Q: The target is a BON domain-containing protein from Gammaproteobacteria.

Target sequence: NELQVMAPSSLLARNNDAWLTTKVKSQMIADASIPGSRIKVVTENGIVFLLGLVTQDEANRATNLVQGESGVQKIVKLFEYID

Starting binder sequence: GLEAILAVFRELRDAAIAAGVDGPYADRVARLGSRVVRGEMEEPLSPEEILATFRAAARMFLDYAEEHGIRVDERRLSRDHERLTRRLEAILNQ

Predicted starting complex, target first:
């Protein structure tokens, strides 16, 4: 029996890295050079997914901030660039 | 293969729409998943990372619904997600 037979709603809730997401979101909101309100952060198993409609420079700044946070194993950049 | 993995991501999009998630948002999330699966990232993703992307997509749908006060049939979406997760795992283990 693999993990797939667990109740689906509890599985979705339990695989959320809420502490890391909160930490990253808080840092982005605190940094005026990063358009935190336009960047969506999702974490799974220490992998940080970054989404948003941003410039390449904004994406680079957000990525650098996330790379500096403990607990991040990998960053997957899913930005859509406006420039 | 690749087409089988992409089909699972499309079915998750369809399941989210059926559960009440906004169609344009579901399409956007599916497009992002497609980019990941097609290897349009700097480095190829491992099977574990592809599964993590699939779960991240489901999380995005739930987060969106919560943020916008959209009533989503969470039991239906969770059931479909679990079925699709099992299918994705089988594909990735081939």
């Amino acid at each position: 029996n693999e993990l797939q037979v667990m109740a689906p709603s509890s599985l979705l809730a339990r695989n959320n890295d809420a502490w890391l997401t909160t930490k990253v979101k808080s840092q982005m909101i605190a940094d005026a050079s990063i358009p935190g309100s336009r960047i969506k952060v999702v974490t799974e198993n220490g992998i940080v997914f970054l989404l948003g409609l941003v410039t390449q420079d904004e994406a680079n700044r957000a990525t650098n901030l996330v790379q500096g946070e403990s607990g991040v194993q990998k960053i997957v950049k899913l930005f859509e660039y406006i420039d | 293969g690749l087409e089988a993995i992409l089909a699972v991501f499309r079915e998750l999009r369809d399941a989210a729409i059926a559960a009440g998630v906004d169609g344009p948002y579901a399409d956007r999330v599916a497009r992002l998943g497609s980019r990941v699966v097609r290897g349009e990232m700097e480095e190829p993703l491992s099977p574990e990372e592809i599964l993590a992307t699939f779960r991240a997509a489901a999380r995005m749908f739930l987060d969106y619904a919560e943020e916008h006060g959209i009533r989503v049939d969470e039991r239906r979406l969770s059931r479909d997600h679990e079925r699709l997760t099992r299918r994705l795992e089988a594909i990735l283990n081939q």

All structures and changes in binding here are predictions, not measurements.

If we swap in S78A, in the binder's helix 4, does it hold onto the target any differently?

A: Not really; predicted binding is about the same, so the starting design remains the parent, the best design so far. Serine only grazes target S9 and L12, while alanine rests against L12, a small change in contact.

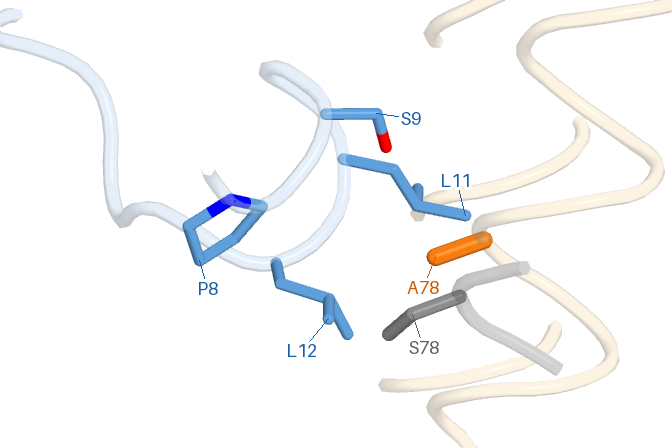
Binder mutation S78A near target S9 and L12, with the old side chain gray, the new one orange and target residues blue. Here and below, any dashes link polar atoms that lie close in one sampled model; the description keeps to bonds found in a majority of the models.

Q: Would D27R in helix 2, with E48R in helix 3, disrupt binding?

A: No, they enhance predicted binding, and this mutant becomes the parent. Neither position touches the target steadily before or after, so direct contacts don't explain the gain. Elsewhere, binder V36 and R59 now meet target V76 and N15, respectively.

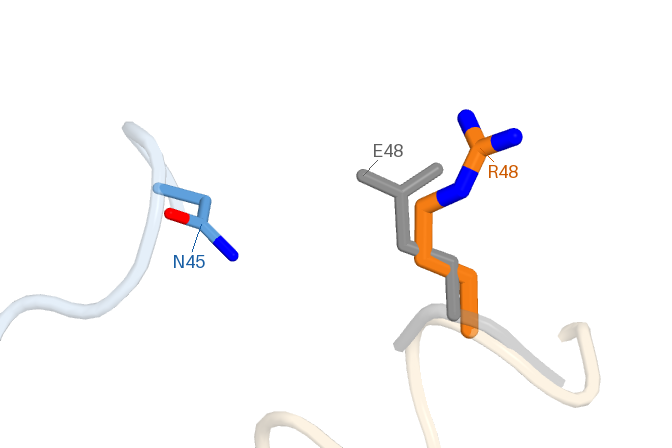
Binder mutation E48R, shown with target N45.

Q: Is binding lost with L45I, in the loop between helices 2 and 3?

A: Yes, predicted binding declines sharply, and the parent stays. Leucine only brushes target K74, yet with isoleucine no reliable complex emerges. That slight contact can't explain it; perhaps branching near the backbone alters the loop's shape.

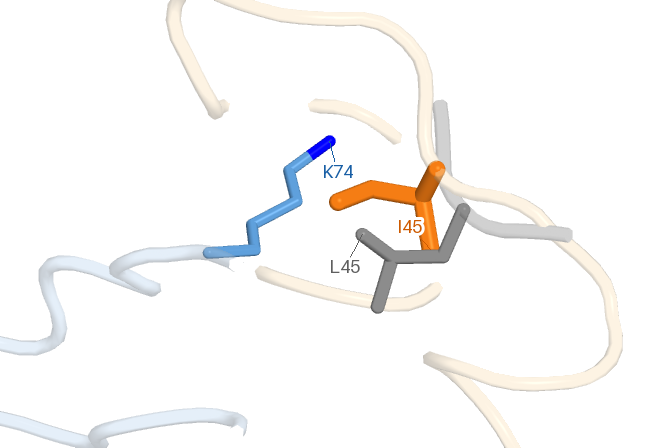
Binder mutation L45I, shown with target K74.

Q: How does predicted affinity change with V29I in helix 2 and E67V in helix 3?

A: It falls steeply, so both are dropped. In the parent, binder V29 skims target L51 and binder E67 forms a salt bridge with target K40; the mutant can't be placed with confidence. Removing that charge pair may hurt, as may crowding from isoleucine, but their effects aren't separated.

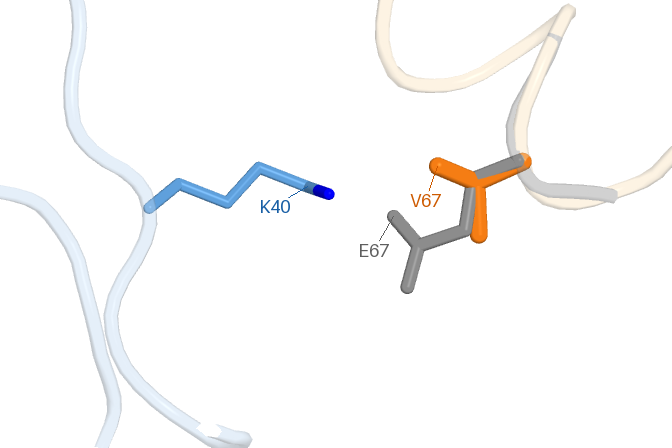
Binder mutation E67V near target K40, with the mutant laid onto the parent's pose.

Q: With R28Y in helix 2, does the binder hold on any differently?

A: Yes, it is predicted to hold on far better, making this the new parent. Arginine forms a salt bridge with target E80. Tyrosine instead lies against target L53 and E80 and hydrogen-bonds to the backbone of target G52 and L78, and the binder shifts position. A ring tipped with a hydroxyl seems to suit a site offering both a packing surface and available backbone groups.

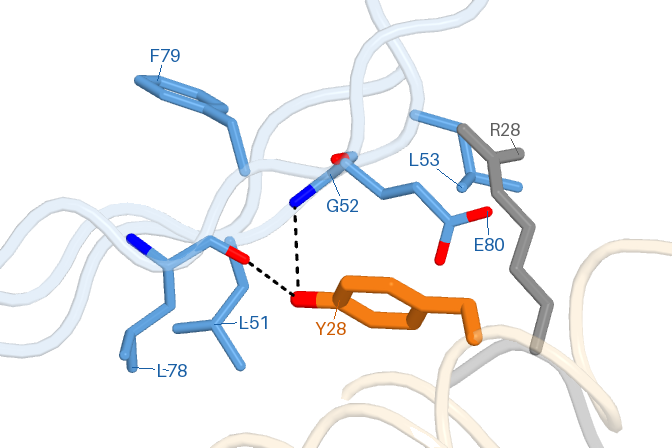
Binder mutation R28Y among target G52, L53, L78 and E80, with the old binder laid onto the new pose.

Q: Would L32Q in helix 2, plus M41E in the loop, disrupt binding?

A: No, modelled binding improves, and both are carried forward. Glutamine keeps leucine's contact with target L78, adds target L51, and hydrogen-bonds to the backbone of target L78 and F79. Binder position 41 gives up its contact with target L78, and the pose shifts again. Glutamine's amide is a plausible source of the gain, though neither mutation is tested alone.

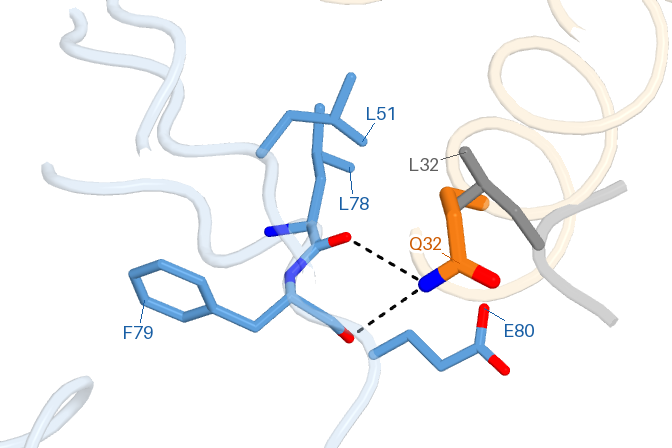
Binder mutation L32Q beside target L51, L78 and F79.

Q: Is binding lost with V36L in helix 2 and L62M in helix 3?

A: Yes, computed binding declines greatly, and the parent is kept. Binder position 36 still touches target V76 and L78, but position 62 loses target L11. The binder moves, taking its Y25 and Q32 off target L51. The longer leucine may push helix 2 out of place, or the lost L11 contact may matter.

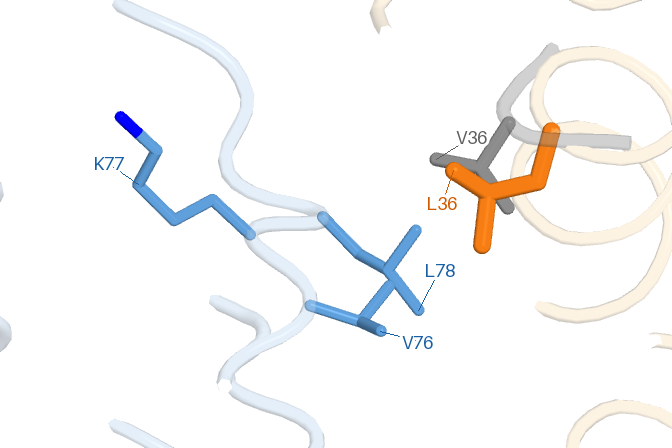
Binder mutation V36L beside target V76, K77 and L78.

Q: Describe the change in predicted affinity from the loop mutations E42D and E43P.

A: Predicted affinity holds steady, so neither is adopted. The shorter aspartate loses the salt bridge to target K77, and binder position 43 has no stable contact either way. That bridge appears dispensable in this parent.

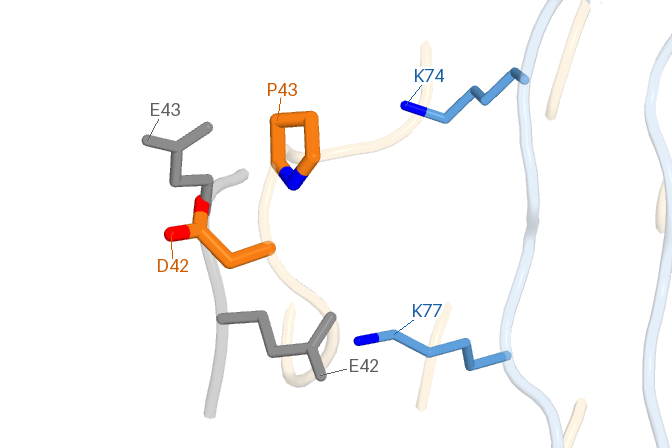
Binder mutations E42D and E43P, shown with target K74 and K77.

Q: If we combine V36A in helix 2, E42D in the loop and M60L in helix 3, does the grip change?

A: Not really; it is predicted to match the parent, which stays. Alanine only grazes target V76 and L78, where valine packs. Aspartate keeps the bridge to target K77 this time, and leucine retains target V42 and L51 but not L78. A new salt bridge from binder R55 to target E44 may offset the thinner packing.

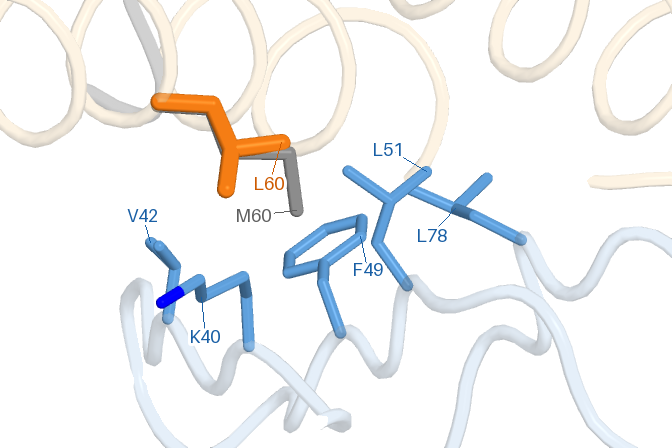
Binder mutation M60L among target V42, L51 and L78.

Q: Would A56L, in helix 3, disrupt binding?

A: Yes, predicted binding is severely disrupted, and the mutation is discarded. Alanine sits against V42 and F49 on the target's strands, and leucine yields no dependable bound structure. The helix probably lies too close to the sheet here to fit a larger side chain.

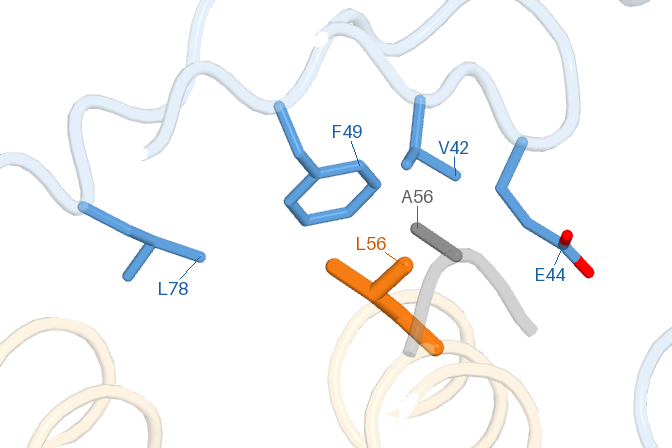
Binder mutation A56L, shown with target V42 and F49.

Q: Is binding lost with R35Y in helix 2, E42P in the loop and E67R in helix 3?

A: Yes, it is predicted to decline drastically, so the parent stands. The mutant has no convincing placement. In the parent, R35 hydrogen-bonds to the backbone of target K77 and F79, while the two glutamates pair with target K77 and K40. Arginine might repel K40, but the blame can't be assigned to one mutation.

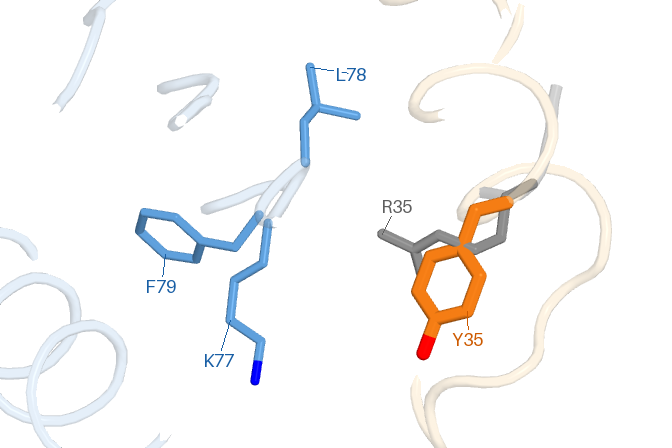
Binder mutation R35Y, shown with target K77, L78 and F79.

Q: What happens to predicted affinity with R48D, in helix 3?

A: It holds steady, and the parent keeps arginine. Its hydrogen bond to the backbone of target N45 disappears with aspartate, which finds no lasting partner. Neither that bond nor the positive charge seems essential.

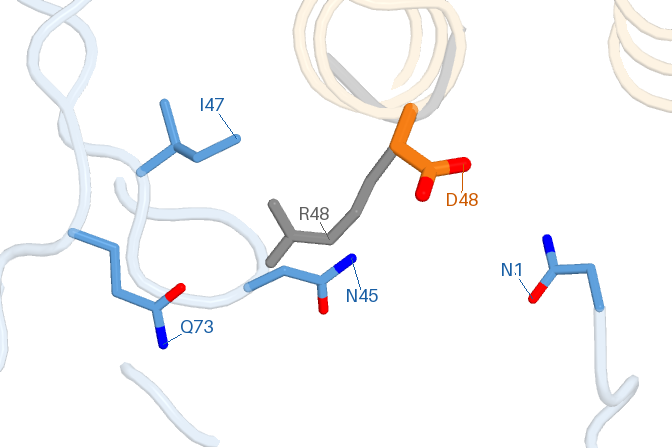
Binder mutation R48D near target N45, I47 and Q73.

Q: If we swap in G33S in helix 2, with E42D and S46T in the loop, is the hold any different?

A: Yes, the modelled hold is better, and this becomes the parent. The mutated positions change little: 33 still brushes target L78, 42 still pairs with target K77, and 46 has no regular contact. However, binder E41 now forms a salt bridge with target K77 and a hydrogen bond with target Y81. Together, the mutations may position the loop more favorably.

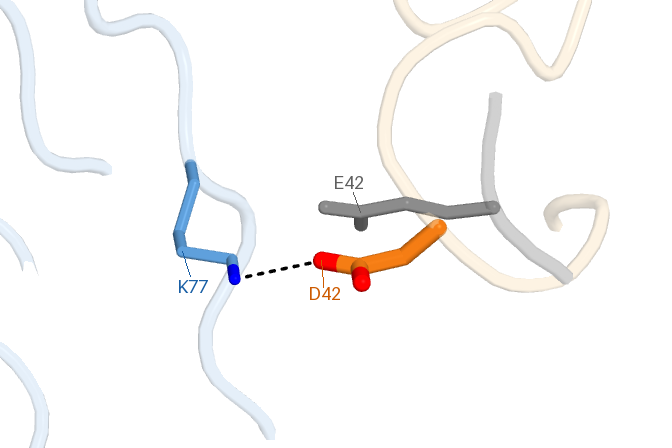
Binder mutation E42D beside target K77.

Q: Would R48D in helix 3 disrupt binding in this new parent?

A: No, predicted binding looks undisturbed, and the parent is unchanged. The hydrogen bond to the backbone of target N45 is lost again, reinforcing the idea that it contributes little.

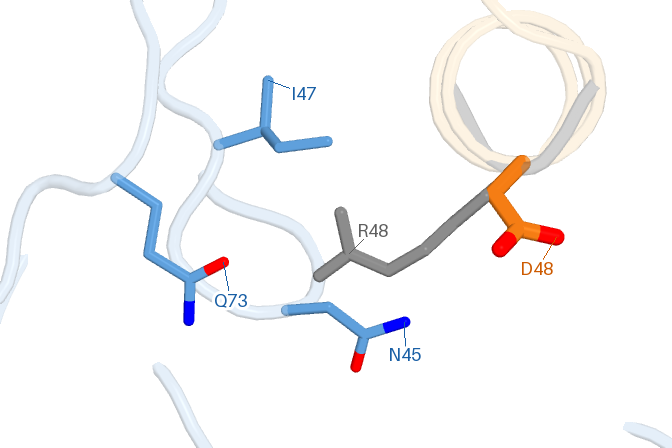
Binder mutation R48D, shown with target N45, I47 and Q73.

Q: Is binding lost with A56I in helix 3 and E82L in helix 4?

A: Yes, expected binding declines steeply, and neither is kept. Isoleucine still meets target V42 and F49, while position 82 loses a faint contact with target S9. Farther off, binder Y28 loses target L53 and binder Q32 loses target L51. Given A56L, excess bulk at 56 is the likelier cause, though E82L may contribute.

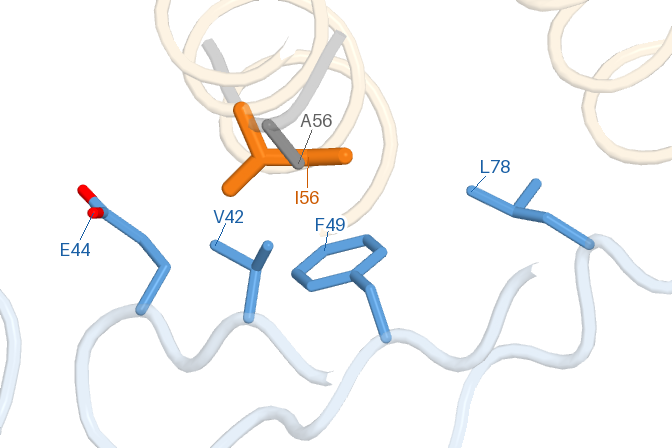
Binder mutation A56I beside target V42 and F49.

Q: Describe the change in predicted affinity from E49K in helix 3 and E89D in helix 4.

A: Predicted affinity falls sharply, so the parent remains. Binder E49 rests against target I47 and forms a salt bridge with target K74, whereas lysine merely skims target V76. Position 89 loses a marginal contact with target L3, and binder E41 lets go of target K77. A positive charge near the target's lysines plausibly causes repulsion.

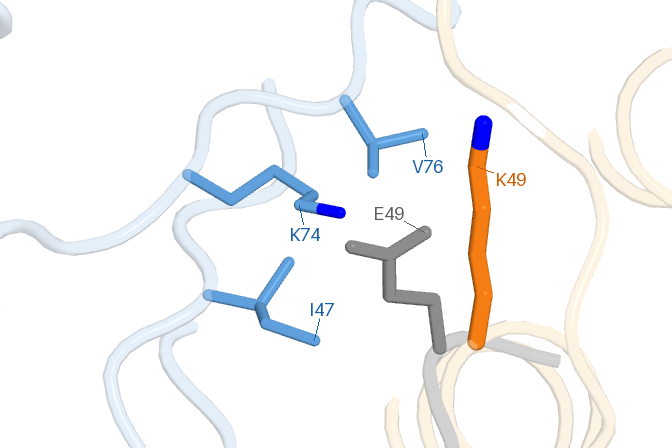
Binder mutation E49K near target I47, K74 and V76.

Q: With E49M and T53A in helix 3, plus E89A in helix 4, does the binder hold on differently?

A: Not really; the prediction is much as before, and none is carried forward. Methionine keeps target I47 without the bridge to K74, binder position 53 still meets target F49, and position 89 loses its light touch on target L3. Binder R55 also gains a bridge to target E44. This suggests that position 49 tolerates a neutral side chain better than a positive one, although the accompanying mutations differ.

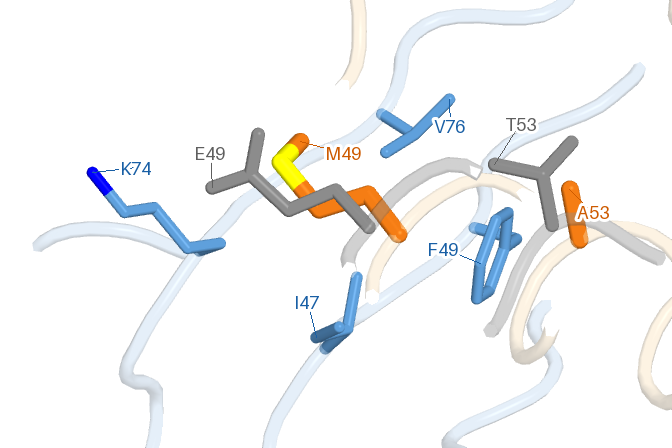
Binder mutations E49M and T53A near target I47, F49 and K74.

Q: Would M60L alone, in helix 3, disrupt binding?

A: No, computed binding looks undisturbed, and methionine stays. Leucine again covers target V42 and L51 without reaching L78. A few contacts elsewhere also lapse, but either hydrophobic side chain appears adequate for this patch.

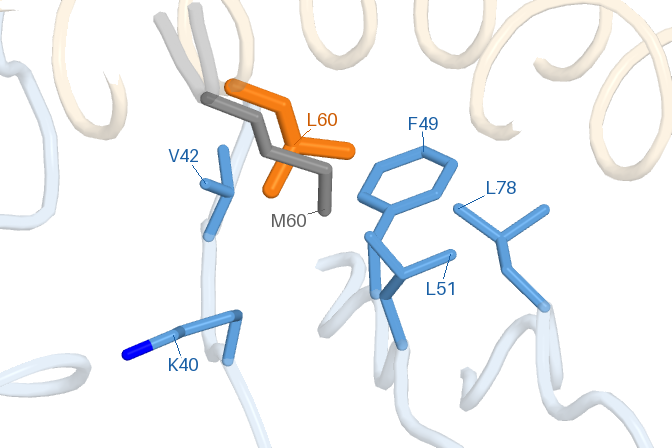
Binder mutation M60L, shown with target V42, L51 and L78.

Q: Is binding lost with E41S and D42F in the loop, plus N93L in helix 4?

A: Yes, predicted binding declines, and the parent is retained. None of the new side chains engages the target steadily. Both salt bridges to target K77 go, along with the hydrogen bond to target Y81. Since binder N93 only grazes target N1 and L3, losing the loop's acids is the more likely cause.

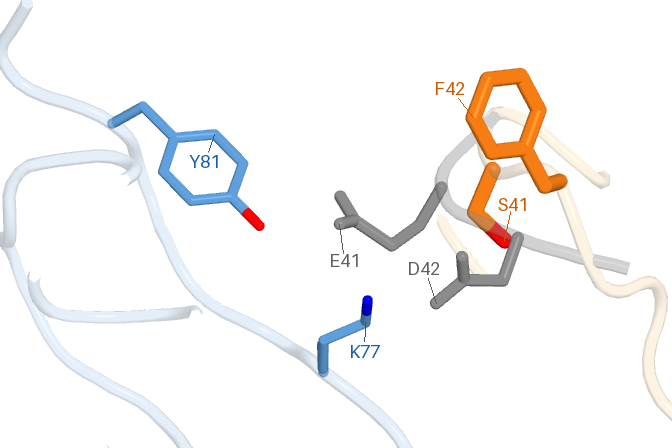
Binder mutations E41S and D42F, shown with target K77 and Y81.

Q: Which design comes out best overall?

A: The one carrying D27R, R28Y, L32Q, G33S, M41E, E42D, S46T and E48R. It is predicted to bind far better than the start, and its interface is modelled with confidence.

Final binder sequence: GLEAILAVFRELRDAAIAAGVDGPYARYVARQSSRVVRGEEDEPLTPREILATFRAAARMFLDYAEEHGIRVDERRLSRDHERLTRRLEAILNQ

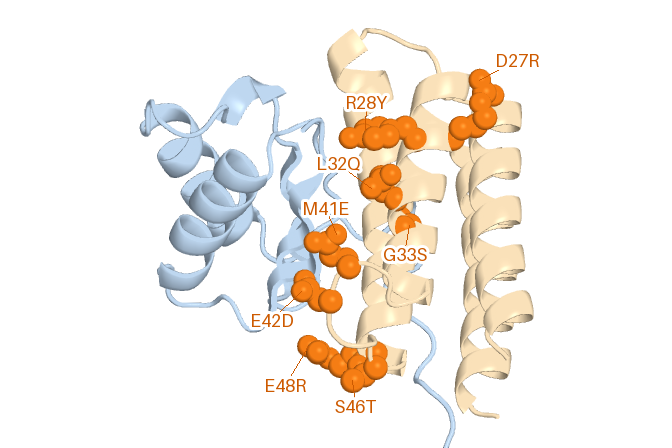
The whole final complex, with the target pale blue, the binder pale orange and side chains that differ from the start as orange spheres.

Q: What does this target want from a binder?

A: The predictions favor two helices covering the hydrophobic face formed by target V42, F49, L51 and L78. On binder helix 2, they favor side chains that both pack and hydrogen-bond to the target's backbone: tyrosine at 28, the clearest single gain, and probably glutamine at 32. On helix 3, they favor a small residue at 56, here alanine, and a hydrophobic one at 60, either methionine or leucine.

Around that core, they favor acids facing the target's lysines: binder 41 and 42 toward K77, binder 49 toward K74, and binder 63 and 67 toward K40. Some individual bridges appear expendable, and binder position 48 accepts either charge.

The predictions argue most directly against bulk at binder 56 and isoleucine at 45. With less certainty, because those mutations come in combinations, they also disfavor enlarging binder V36, putting a positive charge at 49, replacing E67, or removing both acids at 41 and 42.